Engineer: The target is a bacterial relaxase of the MobV family, and the binder is a 77-residue minibinder.

Target sequence: MANYAIMRCKKLTGMGSVASALQHCYRERETPNADAERTPKNHCSVSQSADEAMGKLRELLPEKRRKDAVLCVEYVMTASPEWWDKATPRQQAEFFARSEQWLENKYGKDRVVAAVVHRDEATPHLSAFVVPL

Starting binder: DDREDMFFDNVEERYDPNNMTPATIARLSRLSKKYQKINKKAQRVLRSPAEALGLDPDNVAYFVPVTGGGLFLFKMN

In silico complex, binder last:
Amino acid sequence: MANYAIMRCKKLTGMGSVASALQHCYRERETPNADAERTPKNHCSVSQSADEAMGKLRELLPEKRRKDAVLCVEYVMTASPEWWDKATPRQQAEFFARSEQWLENKYGKDRVVAAVVHRDEATPHLSAFVVPL
Amino acid sequence: DDREDMFFDNVEERYDPNNMTPATIARLSRLSKKYQKINKKAQRVLRSPAEALGLDPDNVAYFVPVTGGGLFLFKMN
Repeated sequence: MANYAIMRCKKLTGMGSVASALQHCYRERETPNADAERTPKNHCSVSQSADEAMGKLRELLPEKRRKDAVLCVEYVMTASPEWWDKATPRQQAEFFARSEQWLENKYGKDRVVAAVVHRDEATPHLSAFVVPL
Repeated sequence: DDREDMFFDNVEERYDPNNMTPATIARLSRLSKKYQKINKKAQRVLRSPAEALGLDPDNVAYFVPVTGGGLFLFKMN
């Protein structure tokens, strides 16, 4: 099976949707696909909670904006399961570091309000939230 | 700004990036061919992410629009 890097992006247009997605990201709401005993292995490199991420997001959003403005873009960045099985710890760390660096280069470092490496689901992945302006 | 190049209405299915099997990849390949015009545009946009991840930008394999966003697959060396 060929190995793939996988990126999913999803726009979020409501504050409730953003809050709900962040709560799931930080395991502050029920997350059926996550193994709670492995959740301590997750790594948060920006905000440490959904509330902290929401605070940063609110500071970045203009007070006057369209009702349908994209408030946040959620990114999931990972690779196929076979790649994770064969990747060395160095290769895995480099994948996540390059993924976070790409988001910071694309949007600006202060626009990345959340970045969490999840290791408590089927495959390791980066979940990141950015304010696109 | 509501309709970016990388954001489309979902026309087929929701896909979980954490659960990619060979059968799923084959299905995405067929689906992406149905959206060939959009796929060519996405490949131009995807060169920067592929390069940043240290991947060959000419080996971008598939783009599939999903609800509220996009799913992108980059073939690894």

What does the site look like?

Analyst: The binder's second strand pairs with the target's N-terminal strand, while a binder helix lies against the target helix carrying W102. Every structure and binding change here comes from computation, and none is measured.

Engineer: Binder loop residue R14 has no steady contact with the target. What is the net effect of R14→D?

Analyst: A predicted gain in binding, so this mutant becomes the parent sequence, the one to beat. D14 forms a salt bridge with target R8. A negative charge probably suits this basic stretch better than a positive one.

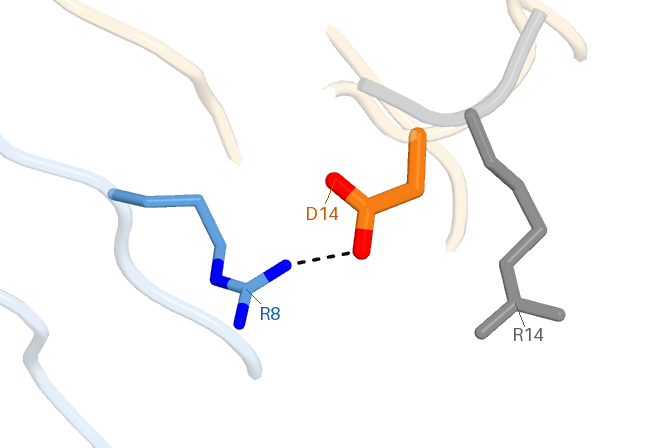
R14→D beside target R8, with the old side chain gray, the new one orange and the target's residues blue. In every panel, a dashed line is a polar contact in that particular model; the text follows the consensus of the predictions, so the two can differ.

Engineer: Binder R3, in a loop, rests on target Y107, and L71, in the second strand, on target R8. Are R3→D and L71→F likely to reinforce the interaction?

Analyst: Yes, the prediction is stronger binding, and both carry forward. D3 has no steady contact, while F71 stays against target R8. Removing a positive charge near the target's lysines may help, but this pair cannot show which mutation matters.

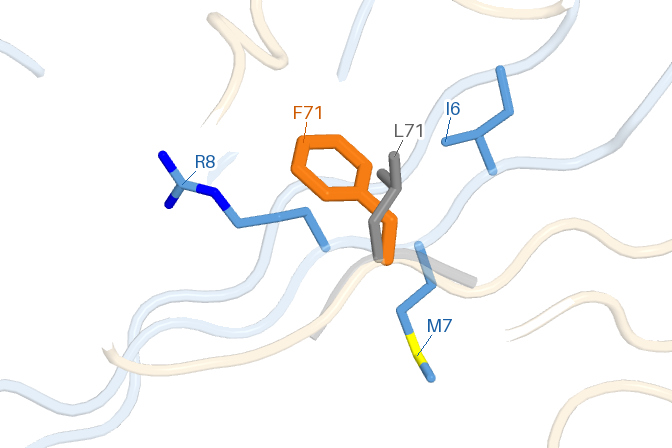
L71→F with target I6, M7 and R8.

Engineer: A52, in the binder's second helix, touches target W102, and its backbone hydrogen-bonds to target R98. Binder strand residue G69 grazes target C9 and K10. Does the mutant with A52→Q and G69→A retain less affinity?

Analyst: Yes, far less is predicted, so the parent sequence stays. The binder cannot be placed reliably. One or both positions may lack room for a larger side chain.

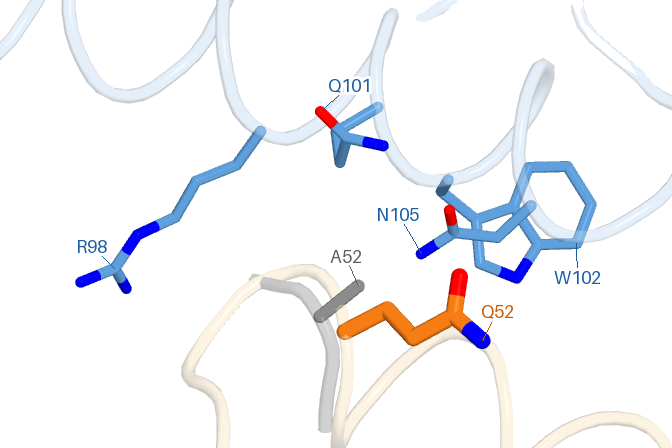
A52→Q with target R98, Q101, W102 and N105.

Engineer: Binder loop residue G54 just reaches target R98, and F71 lies on target R8. Do G54→Y and F71→D sacrifice binding strength?

Analyst: Yes, a great deal of predicted strength, and neither is kept. No trustworthy arrangement emerges. Aspartate is a poor strand former, and tyrosine might strain a loop shaped around glycine, so either could be responsible.

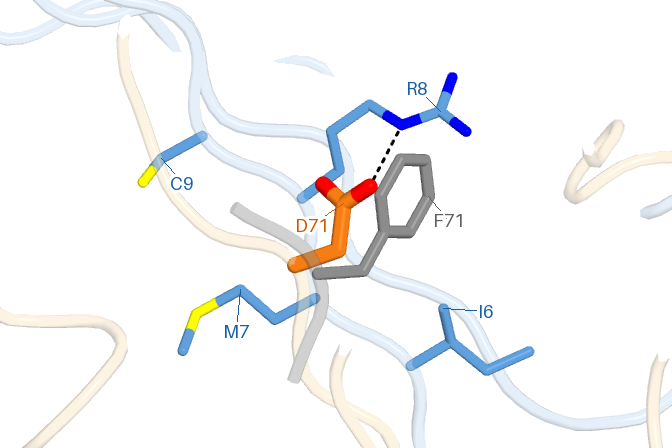
F71→D with target I6, M7, R8 and C9.

Engineer: P49, in the binder's second helix, sits against target W102. Is the P49→F mutant worse at binding?

Analyst: No, it is predicted to be better and becomes the parent sequence. F49 keeps target W102 and also reaches target M7, M77 and S99. The benefit could come from longer reach or from relieving the helix of proline.

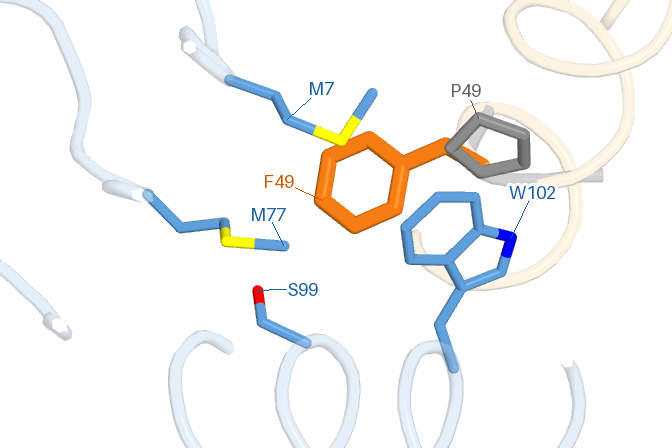
P49→F among target M7, M77, S99 and W102.

Engineer: Binder D3 brushes target P132. F72, in the binder's second strand, meets target M7 through both its side chain and backbone hydrogen bonding. What is the net effect of D3→Y with F72→Q?

Analyst: A large predicted loss, so both are dropped. Y3 touches target K11, V70, V73, Y107 and P132, but the binder shifts. Q72 lies on target I6 without the pairing to M7, and binder D14 loses its salt bridge. Disturbed strand pairing plausibly outweighs the added contacts, though neither mutation is isolated.

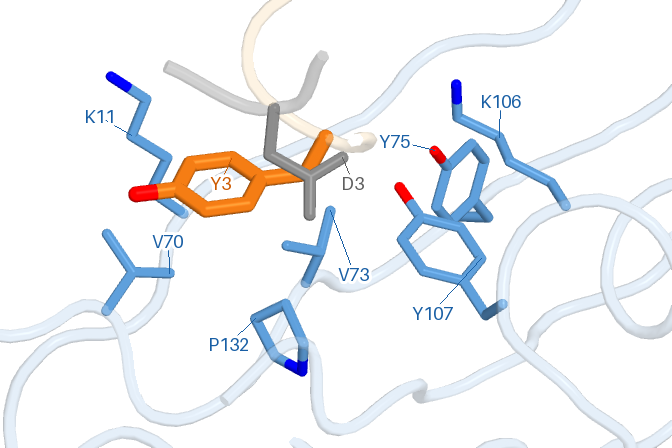
D3→Y with target residues including K11, V70, V73, Y107 and P132.

Engineer: Binder loop residue N18 touches and hydrogen-bonds to target H125, and binder strand residue G70 pairs with the backbone of target C9. Are N18→L and G70→V likely to reinforce the interaction?

Analyst: Yes, it is expected to strengthen, and both join the parent sequence. L18 gives up that hydrogen bond and nestles against target T78 and H125. Binder V70 keeps the pairing and adds packing against target C9. Valine suits strands and both mutations add nonpolar surface, so either may contribute.

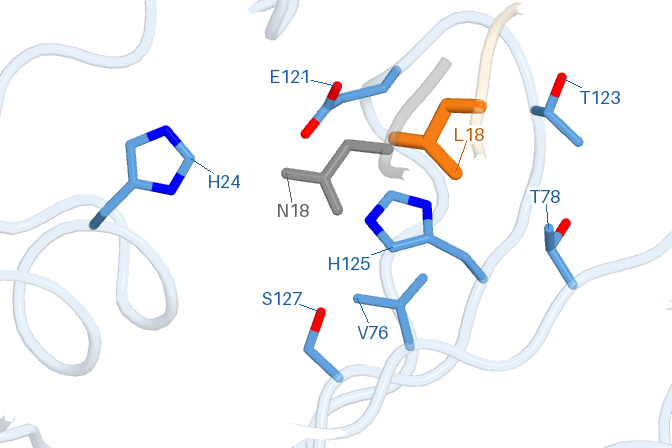
N18→L with target residues including T78, E121, T123 and H125.

Engineer: Binder F71 now contacts target I6 and R8. Does F71→L, restoring the starting residue, leave less affinity?

Analyst: No, the mutant holds more predicted affinity, and leucine is kept. L71 touches only target R8, while binder D14 switches its salt bridge to target K10 and binder L18 reaches target E121. The smaller side chain may let neighbors settle differently. This also hints that R3→D drove the earlier paired gain, although the background has changed.

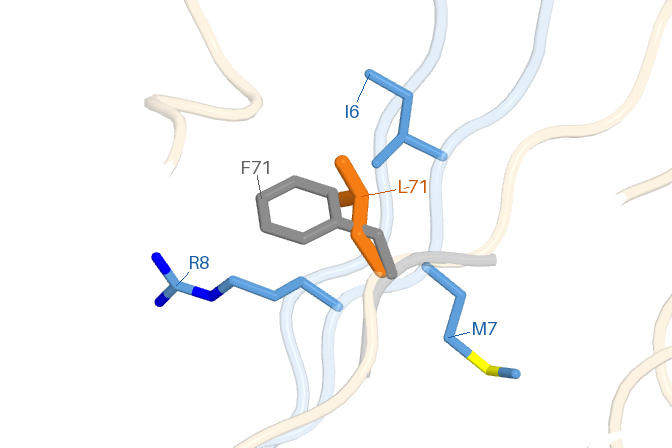
F71→L with target I6, M7 and R8.

Engineer: Binder F49 lies among target M7, M77, S99 and W102. Does F49→M sacrifice strength?

Analyst: No, computed strength is about the same, and the parent sequence keeps F49. M49 loses target M77 but holds the others, suggesting that an aromatic ring is unnecessary here.

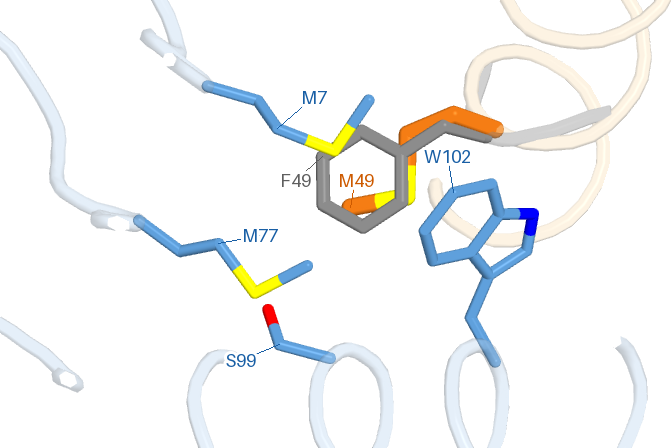
F49→M with target M7, M77, S99 and W102.

Engineer: Binder L71 leans on target R8. Is the L71→M mutant worse at binding?

Analyst: No, the predictions are comparable, so L71 stays. M71 adds target I6, but packing is lost between binder V70 and target C9, and between binder L73 and target Y4. These changes may cancel.

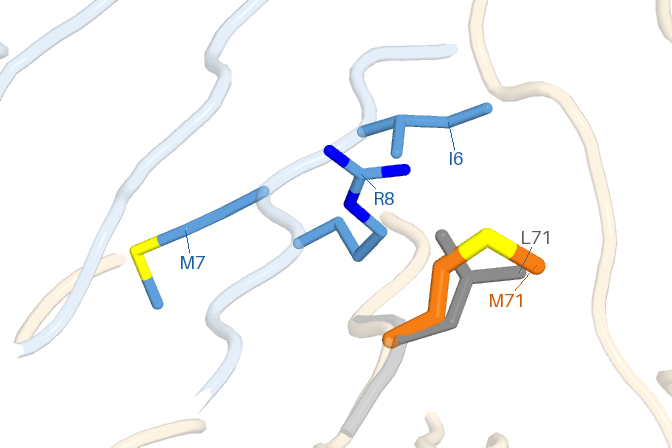
L71→M with target I6, M7 and R8.

Engineer: In the parent sequence, neither loop residue V60 nor Y62, in the first strand, steadily contacts the target. What is the net effect of V60→G with Y62→F?

Analyst: A gain in modelled binding, and both carry forward. G60 and F62 only skim target Y4, and binder K75 picks up target A2. Such light contacts do not readily explain the gain or assign it to either mutation.

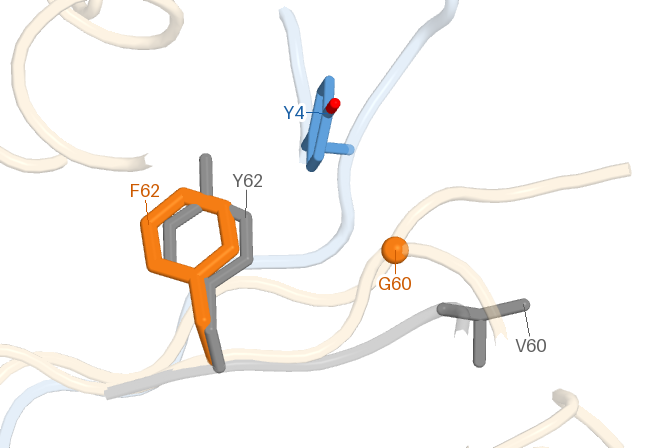
Y62→F and V60→G near target Y4.

Engineer: Binder loop residue F7 sits against target K10, K11 and V73. Is F7→Y likely to reinforce the interaction?

Analyst: No, predicted binding is left much as it is, and F7 stays. Of those partners, Y7 keeps only K11. The added hydroxyl appears to bring no advantage.

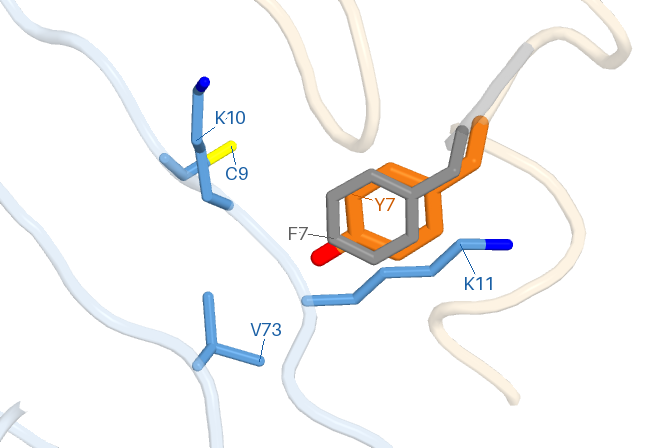
F7→Y with target C9, K10, K11 and V73.

Engineer: Binder loop residue D9 makes glancing contact with target K11. Does the D9→Q mutant retain less affinity?

Analyst: No, it is expected to retain about the same, and the parent sequence is unchanged. Q9 has no lasting contact, so this peripheral charge probably contributes little.

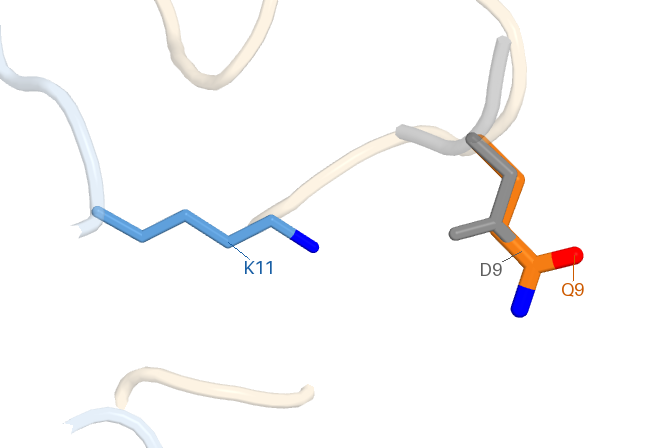
D9→Q near target K11.

Engineer: P22, in the binder's first helix, touches target M1, and F49 still meets target M7, M77, S99 and W102. Do P22→F and F49→N sacrifice strength?

Analyst: No, predicted strength is roughly preserved, though neither is adopted. F22 still touches target M1, and N49 keeps target M7 and W102. Unless the mutations offset each other, reaching M7 or simply replacing proline may matter more at position 49 than hydrophobic bulk.

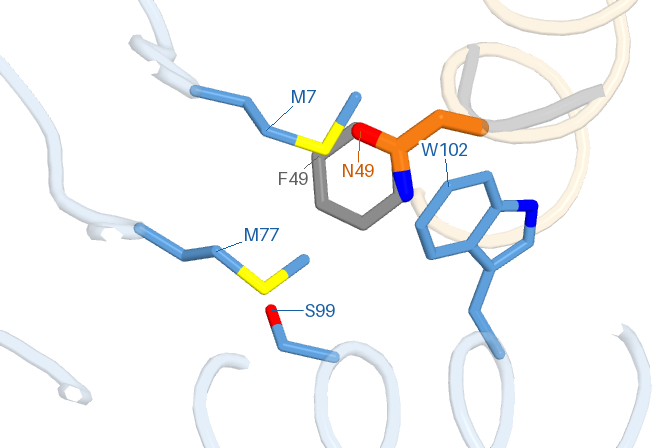
F49→N with target M7, M77, S99 and W102.

Engineer: K41, in the binder's second helix, grazes target K106, and L73, in its second strand, rests on target Y4. Is the mutant with K41→L and L73→F worse at binding?

Analyst: No, it is computed to be comparable, and the parent sequence stands. L41 makes no steady contact, while F73 covers target Y4 and I6. Losses elsewhere, including binder M6 against target C9, may balance the extra packing.

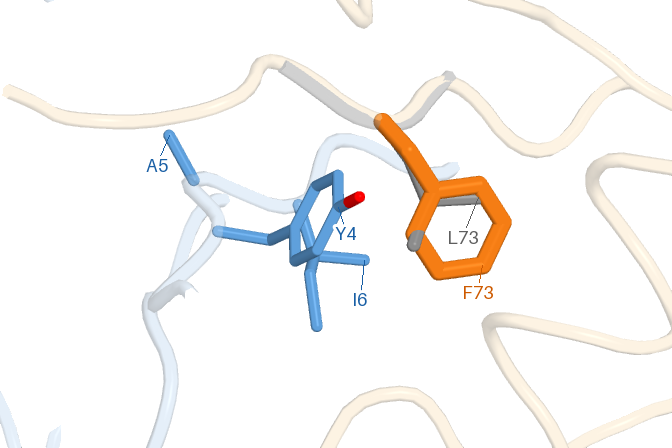
L73→F with target Y4, A5 and I6.

Engineer: Binder loop residue P17 lies against target R8, with L73 still on target Y4. What is the net effect of P17→F with L73→V?

Analyst: A predicted loss, so neither is kept. F17 spreads over target I6, R8 and V76, and binder V73 touches target I6 instead of Y4. Target K10 loses both its salt bridge to binder D14 and its hydrogen bond to the backbone of binder T67. Those polar links may be worth more than the new packing, but either mutation could be the cause.

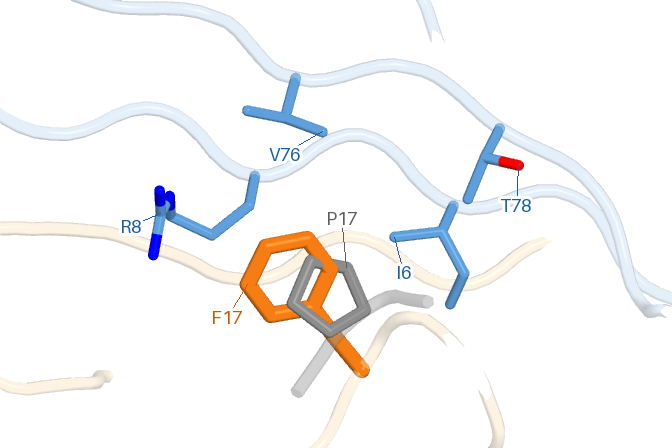
P17→F with target I6, R8, V76 and T78.

Engineer: Which design ranks best overall?

Analyst: The one carrying R3→D, R14→D, N18→L, P49→F, V60→G, Y62→F and G70→V. It is predicted to bind far better than the start, with a confidently modelled interface.

Its sequence: DDDEDMFFDNVEEDYDPLNMTPATIARLSRLSKKYQKINKKAQRVLRSFAEALGLDPDNGAFFVPVTGGVLFLFKMN

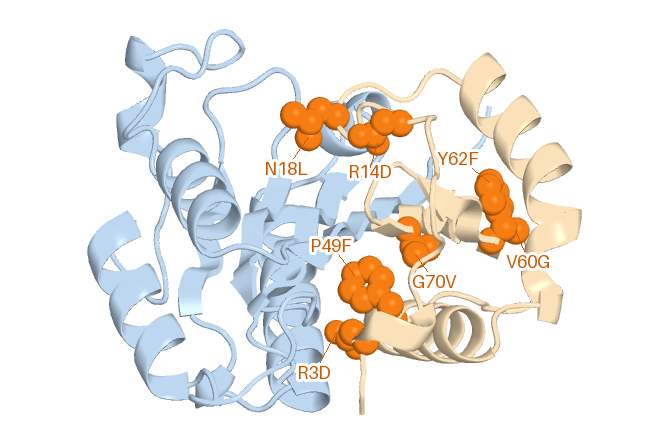
The whole final complex, with the target pale blue, the binder pale orange and side chains that differ from the start as orange spheres.

Engineer: What does this target want from a binder?

Analyst: The predictions favor a hydrophobic strand and its adjoining loops, with binder G68, V70, F72, F74 and M76 bonding to the backbone of target K11, C9, M7, A5 and N3. At binder position 71, leucine beats phenylalanine, and methionine does about as well as leucine.

They also favor acidic residues facing the target's basic ones: in the best design, binder D3, E4 and D14 form salt bridges with target K106, R66 and K10, respectively, though only D14 is tested alone. Binder L18 supplies nonpolar packing near target H125, and binder V45, F49 and A52 gather around target W102. Position 49 prefers phenylalanine to proline but tolerates methionine and apparently asparagine.

The predictions disfavor the mutants that put polar residues at binder 71 or 72, enlarge A52 and G69 together, or combine a bulky residue at 17 with valine at 73. Each of those warnings comes from paired mutations, so it applies most firmly to the pair.